Client: The target is a DUF1801 domain-containing protein.

Target sequence: MQLNGKCLEDSRIFERDKRPLKRKIADCLYISAAPEGVRPKLKEVRAAIREVAPMAAESISYGMPYYSYRGRLAWFGLHRAHIGLYLRPPVIEEHRRELAGYKVTKSAVHLSLDKKIPVTLIKKLVRARMKMIEAER

Starting minibinder: NRRLRRVKRRVKKFQKAFNKALAAKDFAGADAVMDAADAYFVKQGVDPLSPGYAPPENLSPELQKIANLLQDLRFEFIDKVLDAQ

The two are predicted to dock like this:
């Protein structure tokens, strides 16, 4: 069944009995389903990724917005106190000095919800990942 | 409190099973542990597909702590599985 071309912001998309991994969620519904107070910050992260990679396909993976551009570009997802931004190694490792003020893992940087979204830094990380993908022949 | 301790024990069991699957490079098994944890979240009233796993409104302080533990567990698994791939 085709939805009417509008972003899937209707609460009915969260149908009964759908298990987490089988539920179909459009990326715009992810943000509209978030608590109102954090939606602007989620939009900033999404906008930063889309500005750098407007051609990337946007979908849901691991229950989070996911971006594909010839390969796995990025994910972001809301946690209780932060937004997780995920980039394939070695992006985080290669930017450790710039990320010294952030909590990180091998593939994740945690963007605290009580601080400004570092839009310029996000774009730099995504651009670095895009260049790595483009360098793959 | 008794319920909170029970949830903490369940979280540790999920963590142990998940870490074992990742150590064996059993990504399908790790996904299955994530699915089992998600089912447990649903039982506790926390939708794991909601952004931030926002708990239902008007939770008691005890239920809020339980929801927080389960939300943190899910995020830990996402971090680990994406680190492992």
């Amino acid at each position: 069944m085709q939805l009417n071309g509008k972003c899937l912001e209707d609460s009915r998309i969260f149908e009964r009995d759908k298990r987490p991994l089988k539920r179909k969620i459009a990326d715009c519904l992810y943000i509209s389903a978030a608590p109102e107070g954090v939606r602007p910050k989620l939009k900033e992260v999404r906008a930063a990724i889309r500005e750098v990679a407007p051609m990337a396909a946007e979908s849901i993976s691991y229950g989070m917005p996911y971006y594909s551009y010839r390969g796995r570009l990025a994910w972001f997802g809301l946690h209780r106190a932060h937004i997780g931004l995920y980039l394939r190694p070695p992006v985080i490792e290669e930017h450790r000095r710039e990320l010294a003020g952030y909590k990180v893992t091998k593939s994740a940087v945690h963007l605290s919800l009580d601080k400004k979204i570092p839009v310029t830094l996000i774009k730099k990380l995504v651009r670095a990942r895009m260049k790595m993908i483009e360098a793959e022949r | 409190n008794r319920r909170l301790r029970r949830v903490k024990r369940r979280v540790k069991k999920f963590q142990k099973a998940f870490n074992k699957a990742l150590a064996a490079k059993d990504f399908a098994g790790a996904d299955a542990v994530m699915d089992a944890a998600d089912a447990y979240f649903v039982k506790q009233g926390v939708d794991p597909l909601s952004p931030g796993y926002a708990p239902p409104e008007n939770l008691s302080p005890e239920l809020q702590k339980i929801a927080n533990l389960l939300q943190d567990l899910r995020f830990e698994f996402i971090d680990k599985v994406l680190d492992a791939q």

Consultant: The structures here are computed, so every effect on binding is a prediction rather than a measurement.

Client: Does changing the binder's Q to V at position 85 leave binding intact?

Consultant: No, it is predicted to impair binding severely. Q85, the binder's last residue, hydrogen-bonds to target Y62 and, through its backbone, to target R88. Valine has no side-chain group for hydrogen bonding, which may matter, but this candidate has no reliable pose to inspect. The starting design remains the reference, the one to beat.

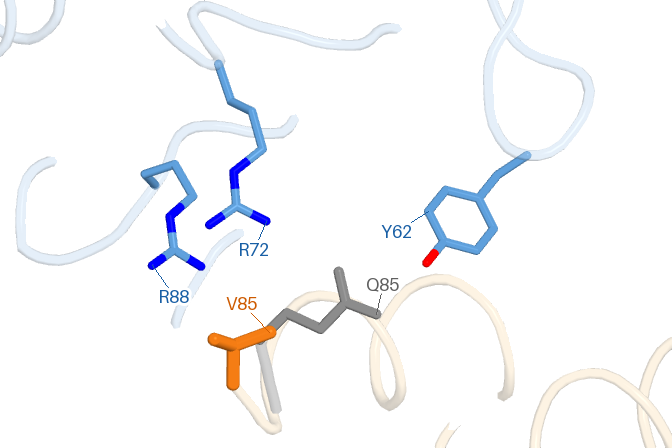
Q to V at position 85, overlaid on the earlier pose, with the old side chain gray, the new one orange and target Y62, R72 and R88 blue. Each close-up shows one of several predicted models, with close polar atoms joined by dashes; the text counts only contacts that most of the models share.

Client: Is P to A at position 51 favourable or unfavourable?

Consultant: Unfavourable, by prediction. This loop proline rests against target Y30, A33 and A34, whereas alanine finds no lasting contact. The pose moves, and binder G52 loses its backbone hydrogen bond with target L78. Proline's ring probably both shapes the loop and supplies packing.

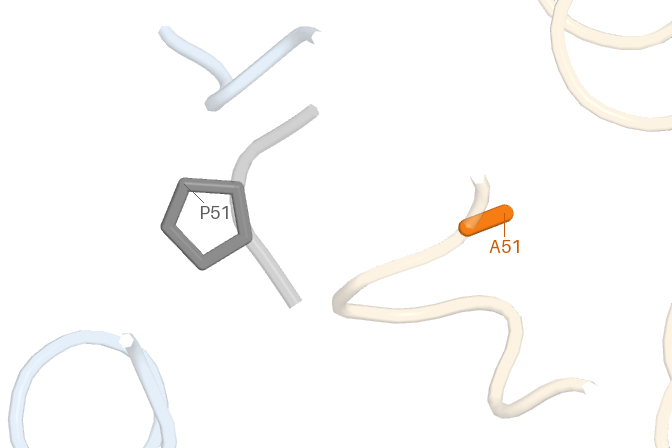
P to A at position 51, with the old binder overlaid on the new pose.

Client: Would F to Y at position 75 help or hurt?

Consultant: Neither, really, in the model. Both rings lie against target H79 from the binder's third helix, and the added hydroxyl finds no steady partner. The reference keeps F75.

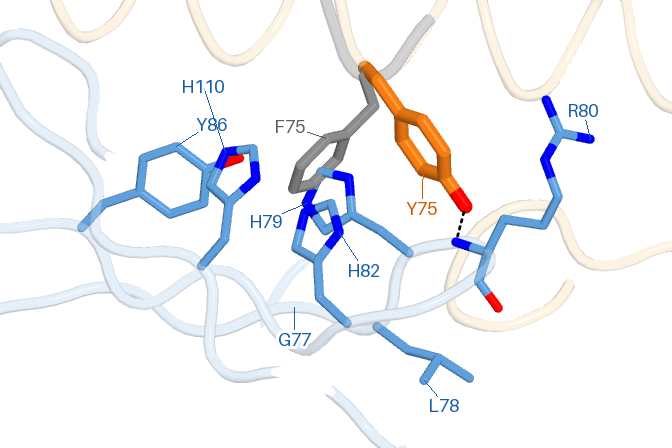
F to Y at position 75, with target residues including L78, H79 and Y86.

Client: Are M to N at position 34 and Y to F at position 53 tolerated without loss of affinity?

Consultant: Yes, and predicted affinity even improves. In the loop, Y53 has no steady contact, while F53 meets target H79 and R80. N34, in the second helix, touches target Y62 as methionine does. The binder repositions, bringing its F18 and D31 onto Y62 but losing the hydrogen bond from its D79 to target Y86. Neither change can be credited alone, and both enter the reference.

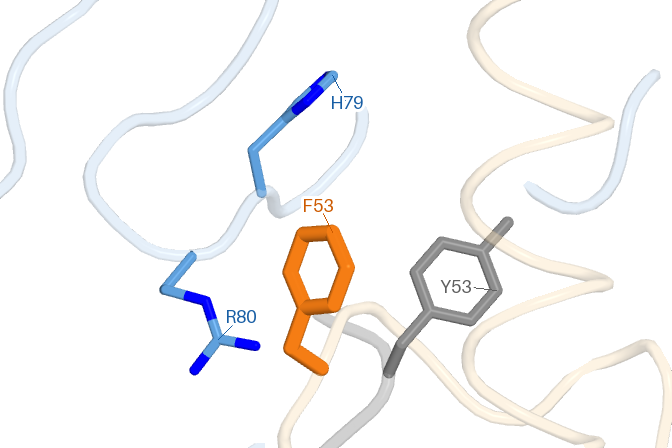
Y to F at position 53, with target H79 and R80.

Client: Tell me whether S to L at position 50 with R to N at position 74 affects binding.

Consultant: It seems to: modelled binding improves. L50 reaches target A33 from the loop, a nonpolar contact that serine lacks. In the third helix, R74 touches target Y62 and G63, and the shorter N74 keeps only Y62. Binder L82 also gains target R88. The extra packing may explain the gain, and both changes carry forward.

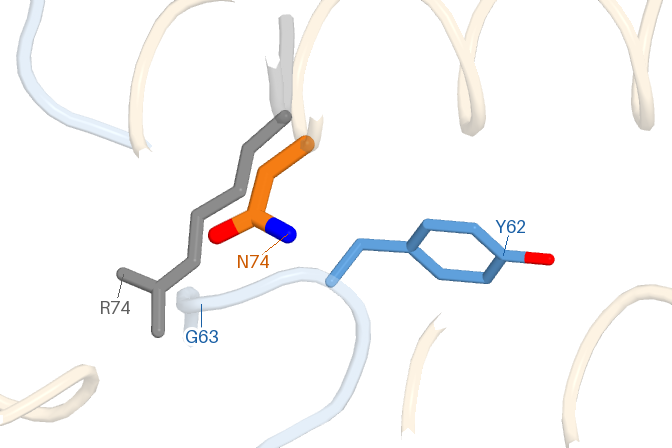
R to N at position 74, with target Y62 and G63.

Client: With F to Y at position 18, would the binder lose grip?

Consultant: Yes, its predicted grip would loosen greatly. F18, in the first helix, leans on target Y62, but tyrosine holds no steady contact. The pose changes, and binder D31 loses target Y62 and R72. The hydroxyl may be hard to accommodate in this cluster.

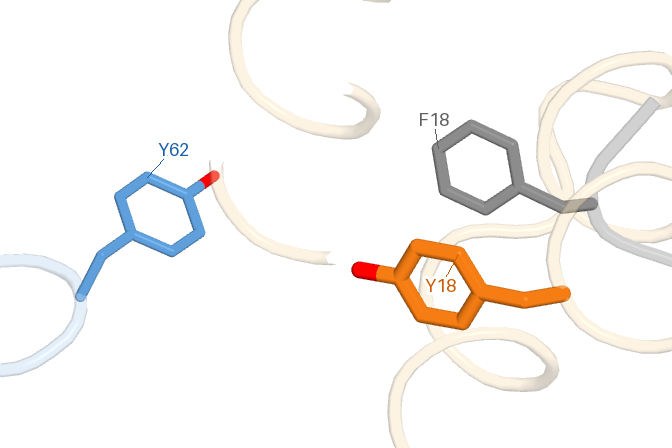
F to Y at position 18, with target Y62.

Client: Does Q to Y at position 71 leave binding intact?

Consultant: No, computed binding is much weaker. Q71, in the third helix, only grazes target L78 and R80, and tyrosine settles against neither. Contacts vanish farther away, including binder D83's hydrogen bond to target S107. The local contacts don't explain so large a drop.

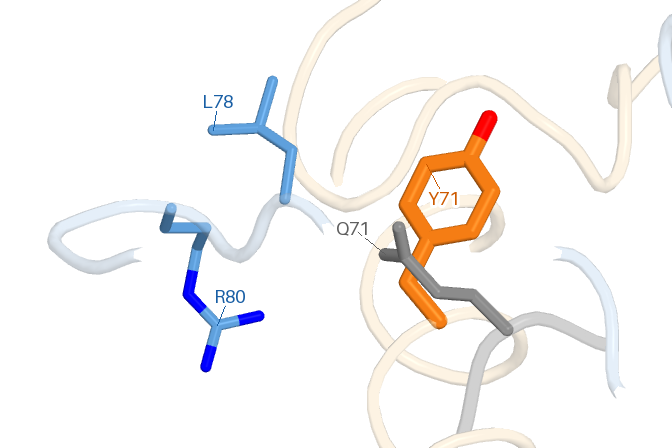
Q to Y at position 71, with target L78 and R80.

Client: Is D to T at position 31 with F to Q at position 77 favourable or unfavourable?

Consultant: Strongly unfavourable in the prediction, with no dependable pose. In the reference, D31 on the second helix hydrogen-bonds to target Y62 and forms a salt bridge with target R72, while F77 on the third presses against Y62. Losing the charge, the ring or both could be responsible.

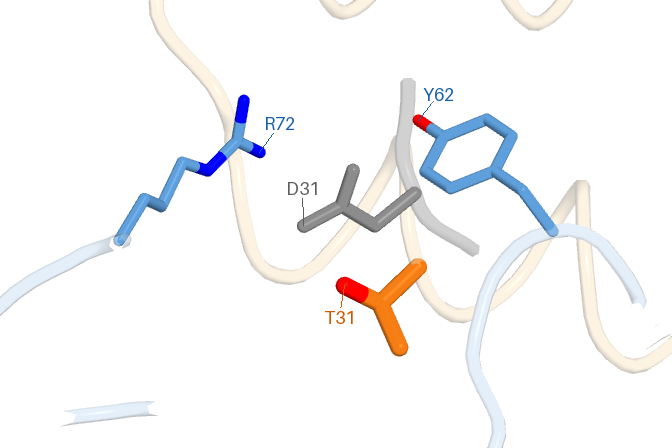
D to T at position 31, overlaid on the earlier pose, with target Y62 and R72.

Client: Would P to D at position 51 with F to W at position 77 help or hurt?

Consultant: Hurt, and badly, according to the model. W77 keeps phenylalanine's contact with target Y62, but D51 loses proline's light touch on target Y30, and binder L50 leaves target A33. Since alanine at 51 also fares worse, I suspect the loop change, though tryptophan may contribute.

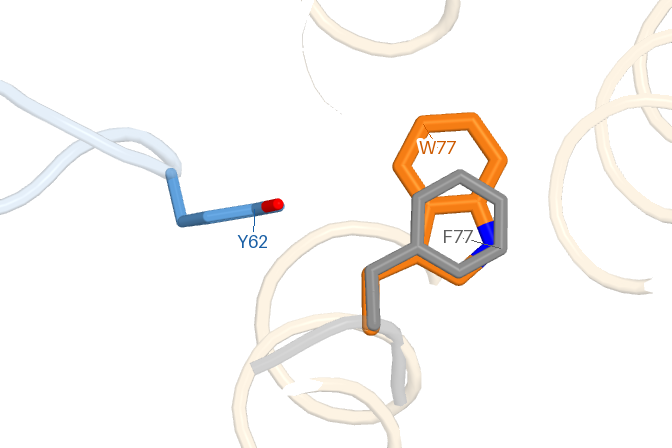
F to W at position 77, with target Y62.

Client: Is V to L at position 81 tolerated without loss of affinity?

Consultant: Yes, and affinity is even expected to rise. Near the end of the third helix, valine touches target Y62, and leucine reaches target R72 as well, although binder Q85 gives up that contact. The longer nonpolar side chain seems to span the site better. L81 joins the reference.

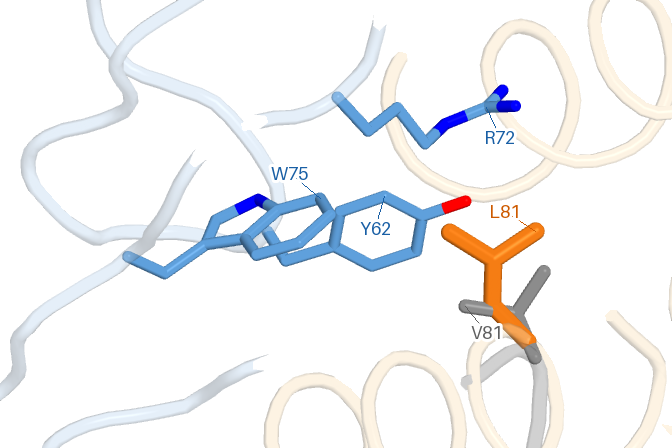
V to L at position 81, with target Y62, R72 and W75.

Client: Tell me whether P to R at position 48 with L to K at position 81 affects binding.

Consultant: It seems to: predicted binding weakens sharply. Loop residue P48 just brushes target G63, whereas arginine puts a positive charge near target K18. K81 keeps target Y62 but loses target R72, also positive. The pose moves, and binder D31's salt bridge breaks. Repulsion is plausible at either site.

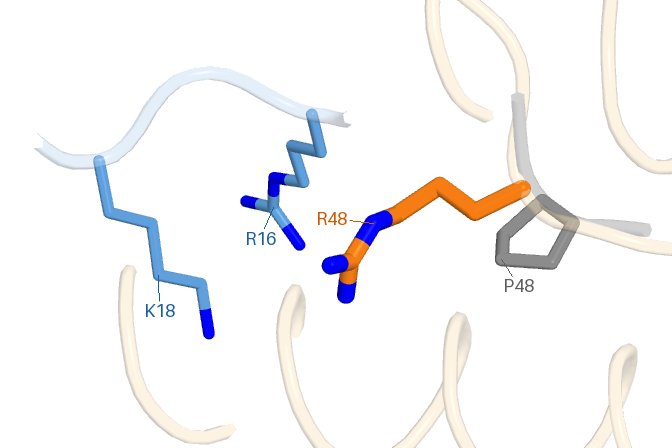
P to R at position 48, with the old binder overlaid on the new pose beside target R16 and K18.

Client: With N to W at position 74 and I to N at position 78, would the binder lose grip?

Consultant: Yes, its modelled grip would be far looser, and no trustworthy pose emerges. In the reference's third helix, N74 touches target Y62, and I78 nestles among target Y62, W75 and Y86. Asparagine may be too polar for that aromatic patch, or tryptophan too bulky beside it.

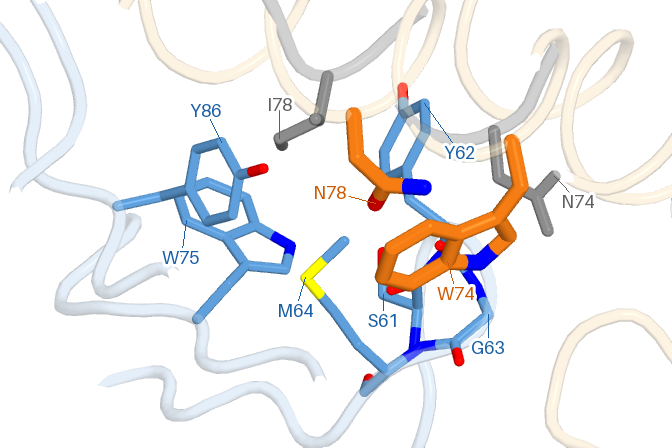
N to W at position 74 and I to N at position 78, overlaid on the earlier pose, with target residues including Y62, W75 and Y86.

Client: Do L to Y at position 50 and L to M at position 82 leave binding intact?

Consultant: No, they are predicted to impair it. Y50 still touches target A33. In the third helix, M82 keeps target W75, R88 and S107 but trades Y86 for L87. Branched leucine may fit there better than flexible methionine, though the two changes can't be separated.

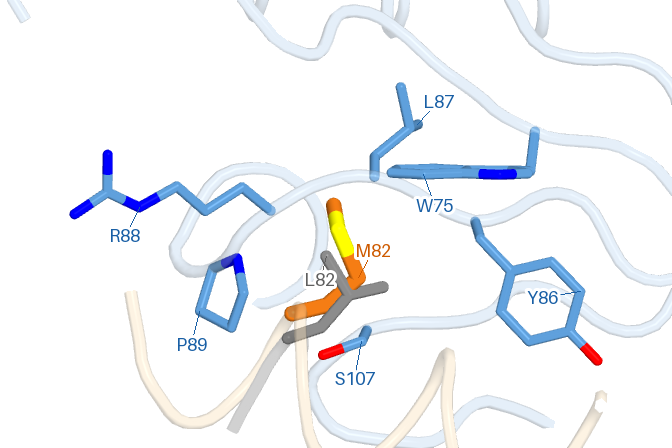
L to M at position 82, with target residues including W75, Y86, L87 and R88.

Client: Is F to W at position 18 with I to H at position 78 favourable or unfavourable?

Consultant: Very unfavourable, as computed. W18 loses phenylalanine's contact with target Y62. H78 hydrogen-bonds to the backbone of Y62 and touches target M64 and Y86, but lacks isoleucine's packing against target Y62 and W75. The new bond apparently cannot make up for the lost packing.

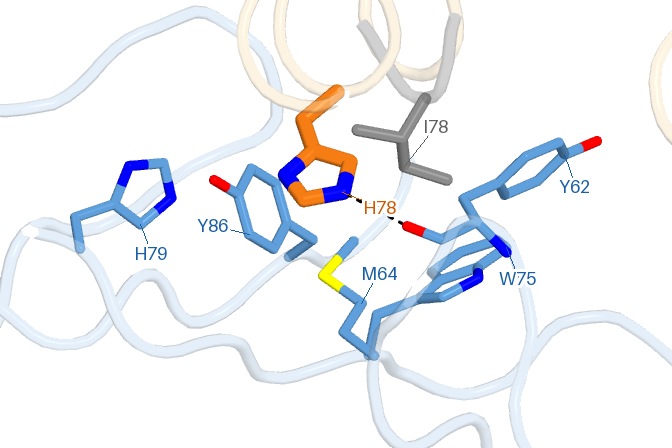
I to H at position 78, with target Y62, M64, W75, H79 and Y86.

Client: Would N to D at position 19 with I to V at position 78 help or hurt?

Consultant: Neither, really; predicted binding is about the same. Position 19, in the first helix, has no steady target contact either way. V78 retains isoleucine's partners and adds target M64, suggesting that a smaller branched, nonpolar residue also suits the patch. The reference keeps N19 and I78.

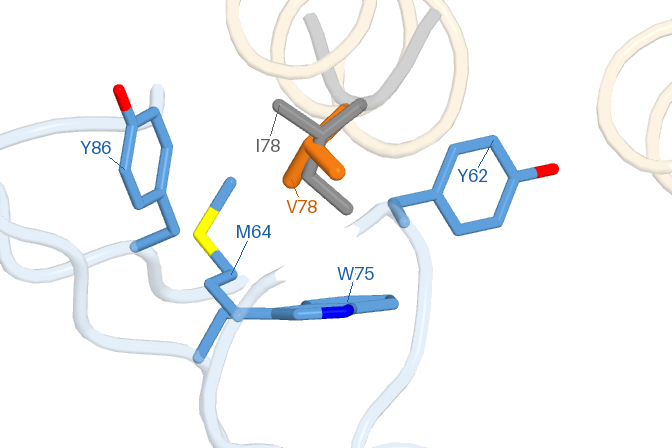
I to V at position 78, with target Y62, M64, W75 and Y86.

Client: Are P to Q at position 48 and L to D at position 50 tolerated without loss of affinity?

Consultant: No, predicted affinity falls steeply, and the candidate cannot be placed with confidence. In the reference, P48 skims target G63 and L50 covers target A33. A carboxylate would be a poor partner for alanine's methyl group, and removing proline may also slacken the loop.

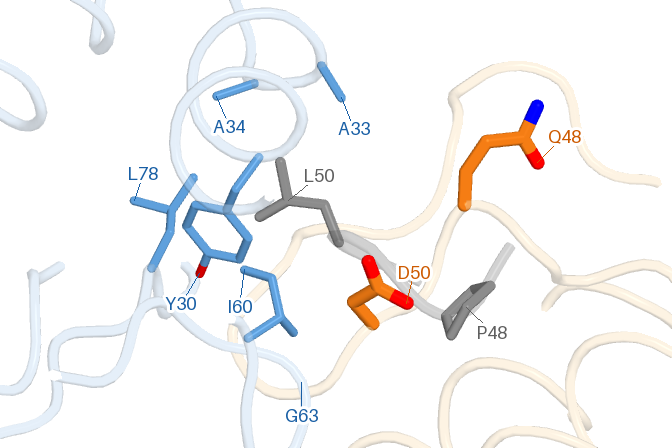
P to Q at position 48 and L to D at position 50, overlaid on the earlier pose, with target residues including A33, I60 and G63.

Client: Tell me whether F to H at position 75 affects binding.

Consultant: It seems to: computed binding improves. Histidine keeps phenylalanine's contacts with target M64 and H79, adds G77 and Y86, and hydrogen-bonds to Y86 and the backbone of target L78. Nearby, binder D72 gains a hydrogen bond to H79. Tyrosine is neutral here in an earlier design, so the placement of the ring nitrogens probably matters more than polarity alone. H75 enters the reference.

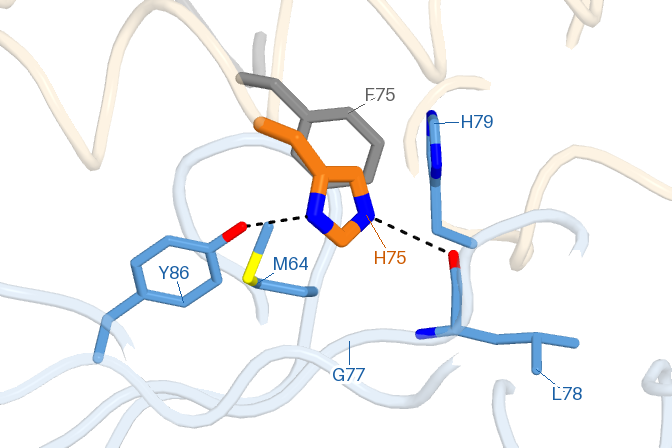
F to H at position 75, with target M64, G77, L78, H79 and Y86.

Client: With F to W at position 53 and H to V at position 75, would the binder lose grip?

Consultant: Yes, its grip is expected to loosen drastically. F53 now lies against target P35, L78 and R80, but tryptophan finds no stable contact. V75 touches target H79 and H82 and cannot form histidine's hydrogen bonds. The binder shifts, and its F18 leaves target Y62. Either change could be the cause.

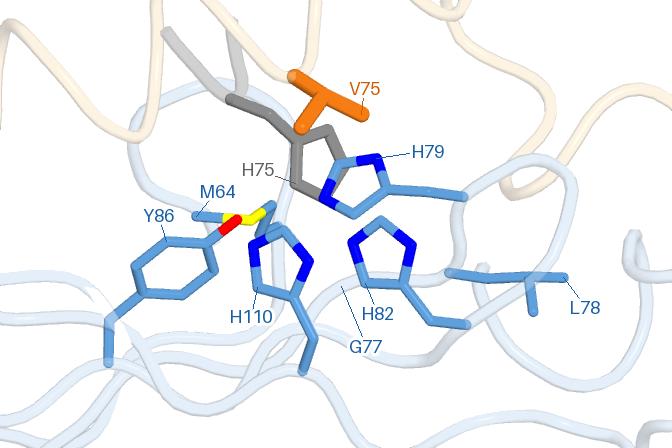
H to V at position 75, with target residues including L78, H79, H82 and Y86.

Client: Which design is best overall?

Consultant: The current reference, predicted to bind far better than the start, with a confidently modelled interface. It carries N34, L50, F53, N74, H75 and L81.

Its sequence: NRRLRRVKRRVKKFQKAFNKALAAKDFAGADAVNDAADAYFVKQGVDPLLPGFAPPENLSPELQKIANLLQDLNHEFIDKLLDAQ

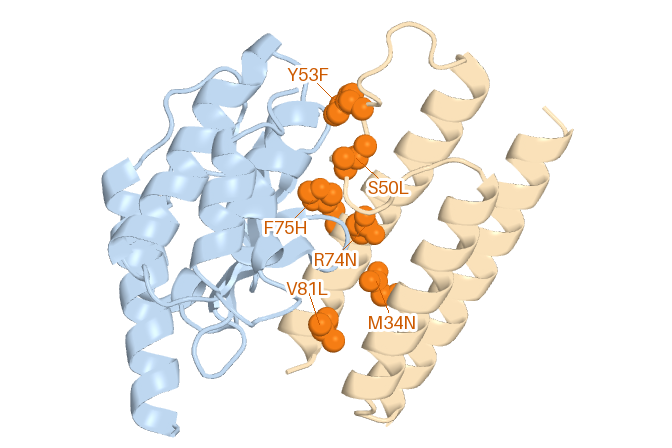
The final complex, with the target pale blue, the binder pale orange and side chains that differ from the start as orange spheres.

Client: What does this target want from a binder?

Consultant: The predictions favour a third helix with branched, nonpolar residues at 78 and 82 against target W75 and Y86, and histidine at 75 bonding to target L78 and Y86. They favour surrounding target Y62 with binder F18, D31, N34, N74, F77 and L81, and pairing the acidic D31 and D72 with target R72 and R80. In the binder's loop, L50, P51 and F53 supply nonpolar cover around target A33 and L78.

They argue against tyrosine at binder positions 18 and 71, valine at 85 and replacing P51. Less certainly, since the evidence comes from paired changes, avoid polar residues at 78, negative charge at 50, positive charge at 48 or 81, tryptophan at 18 or 53, and losing D31.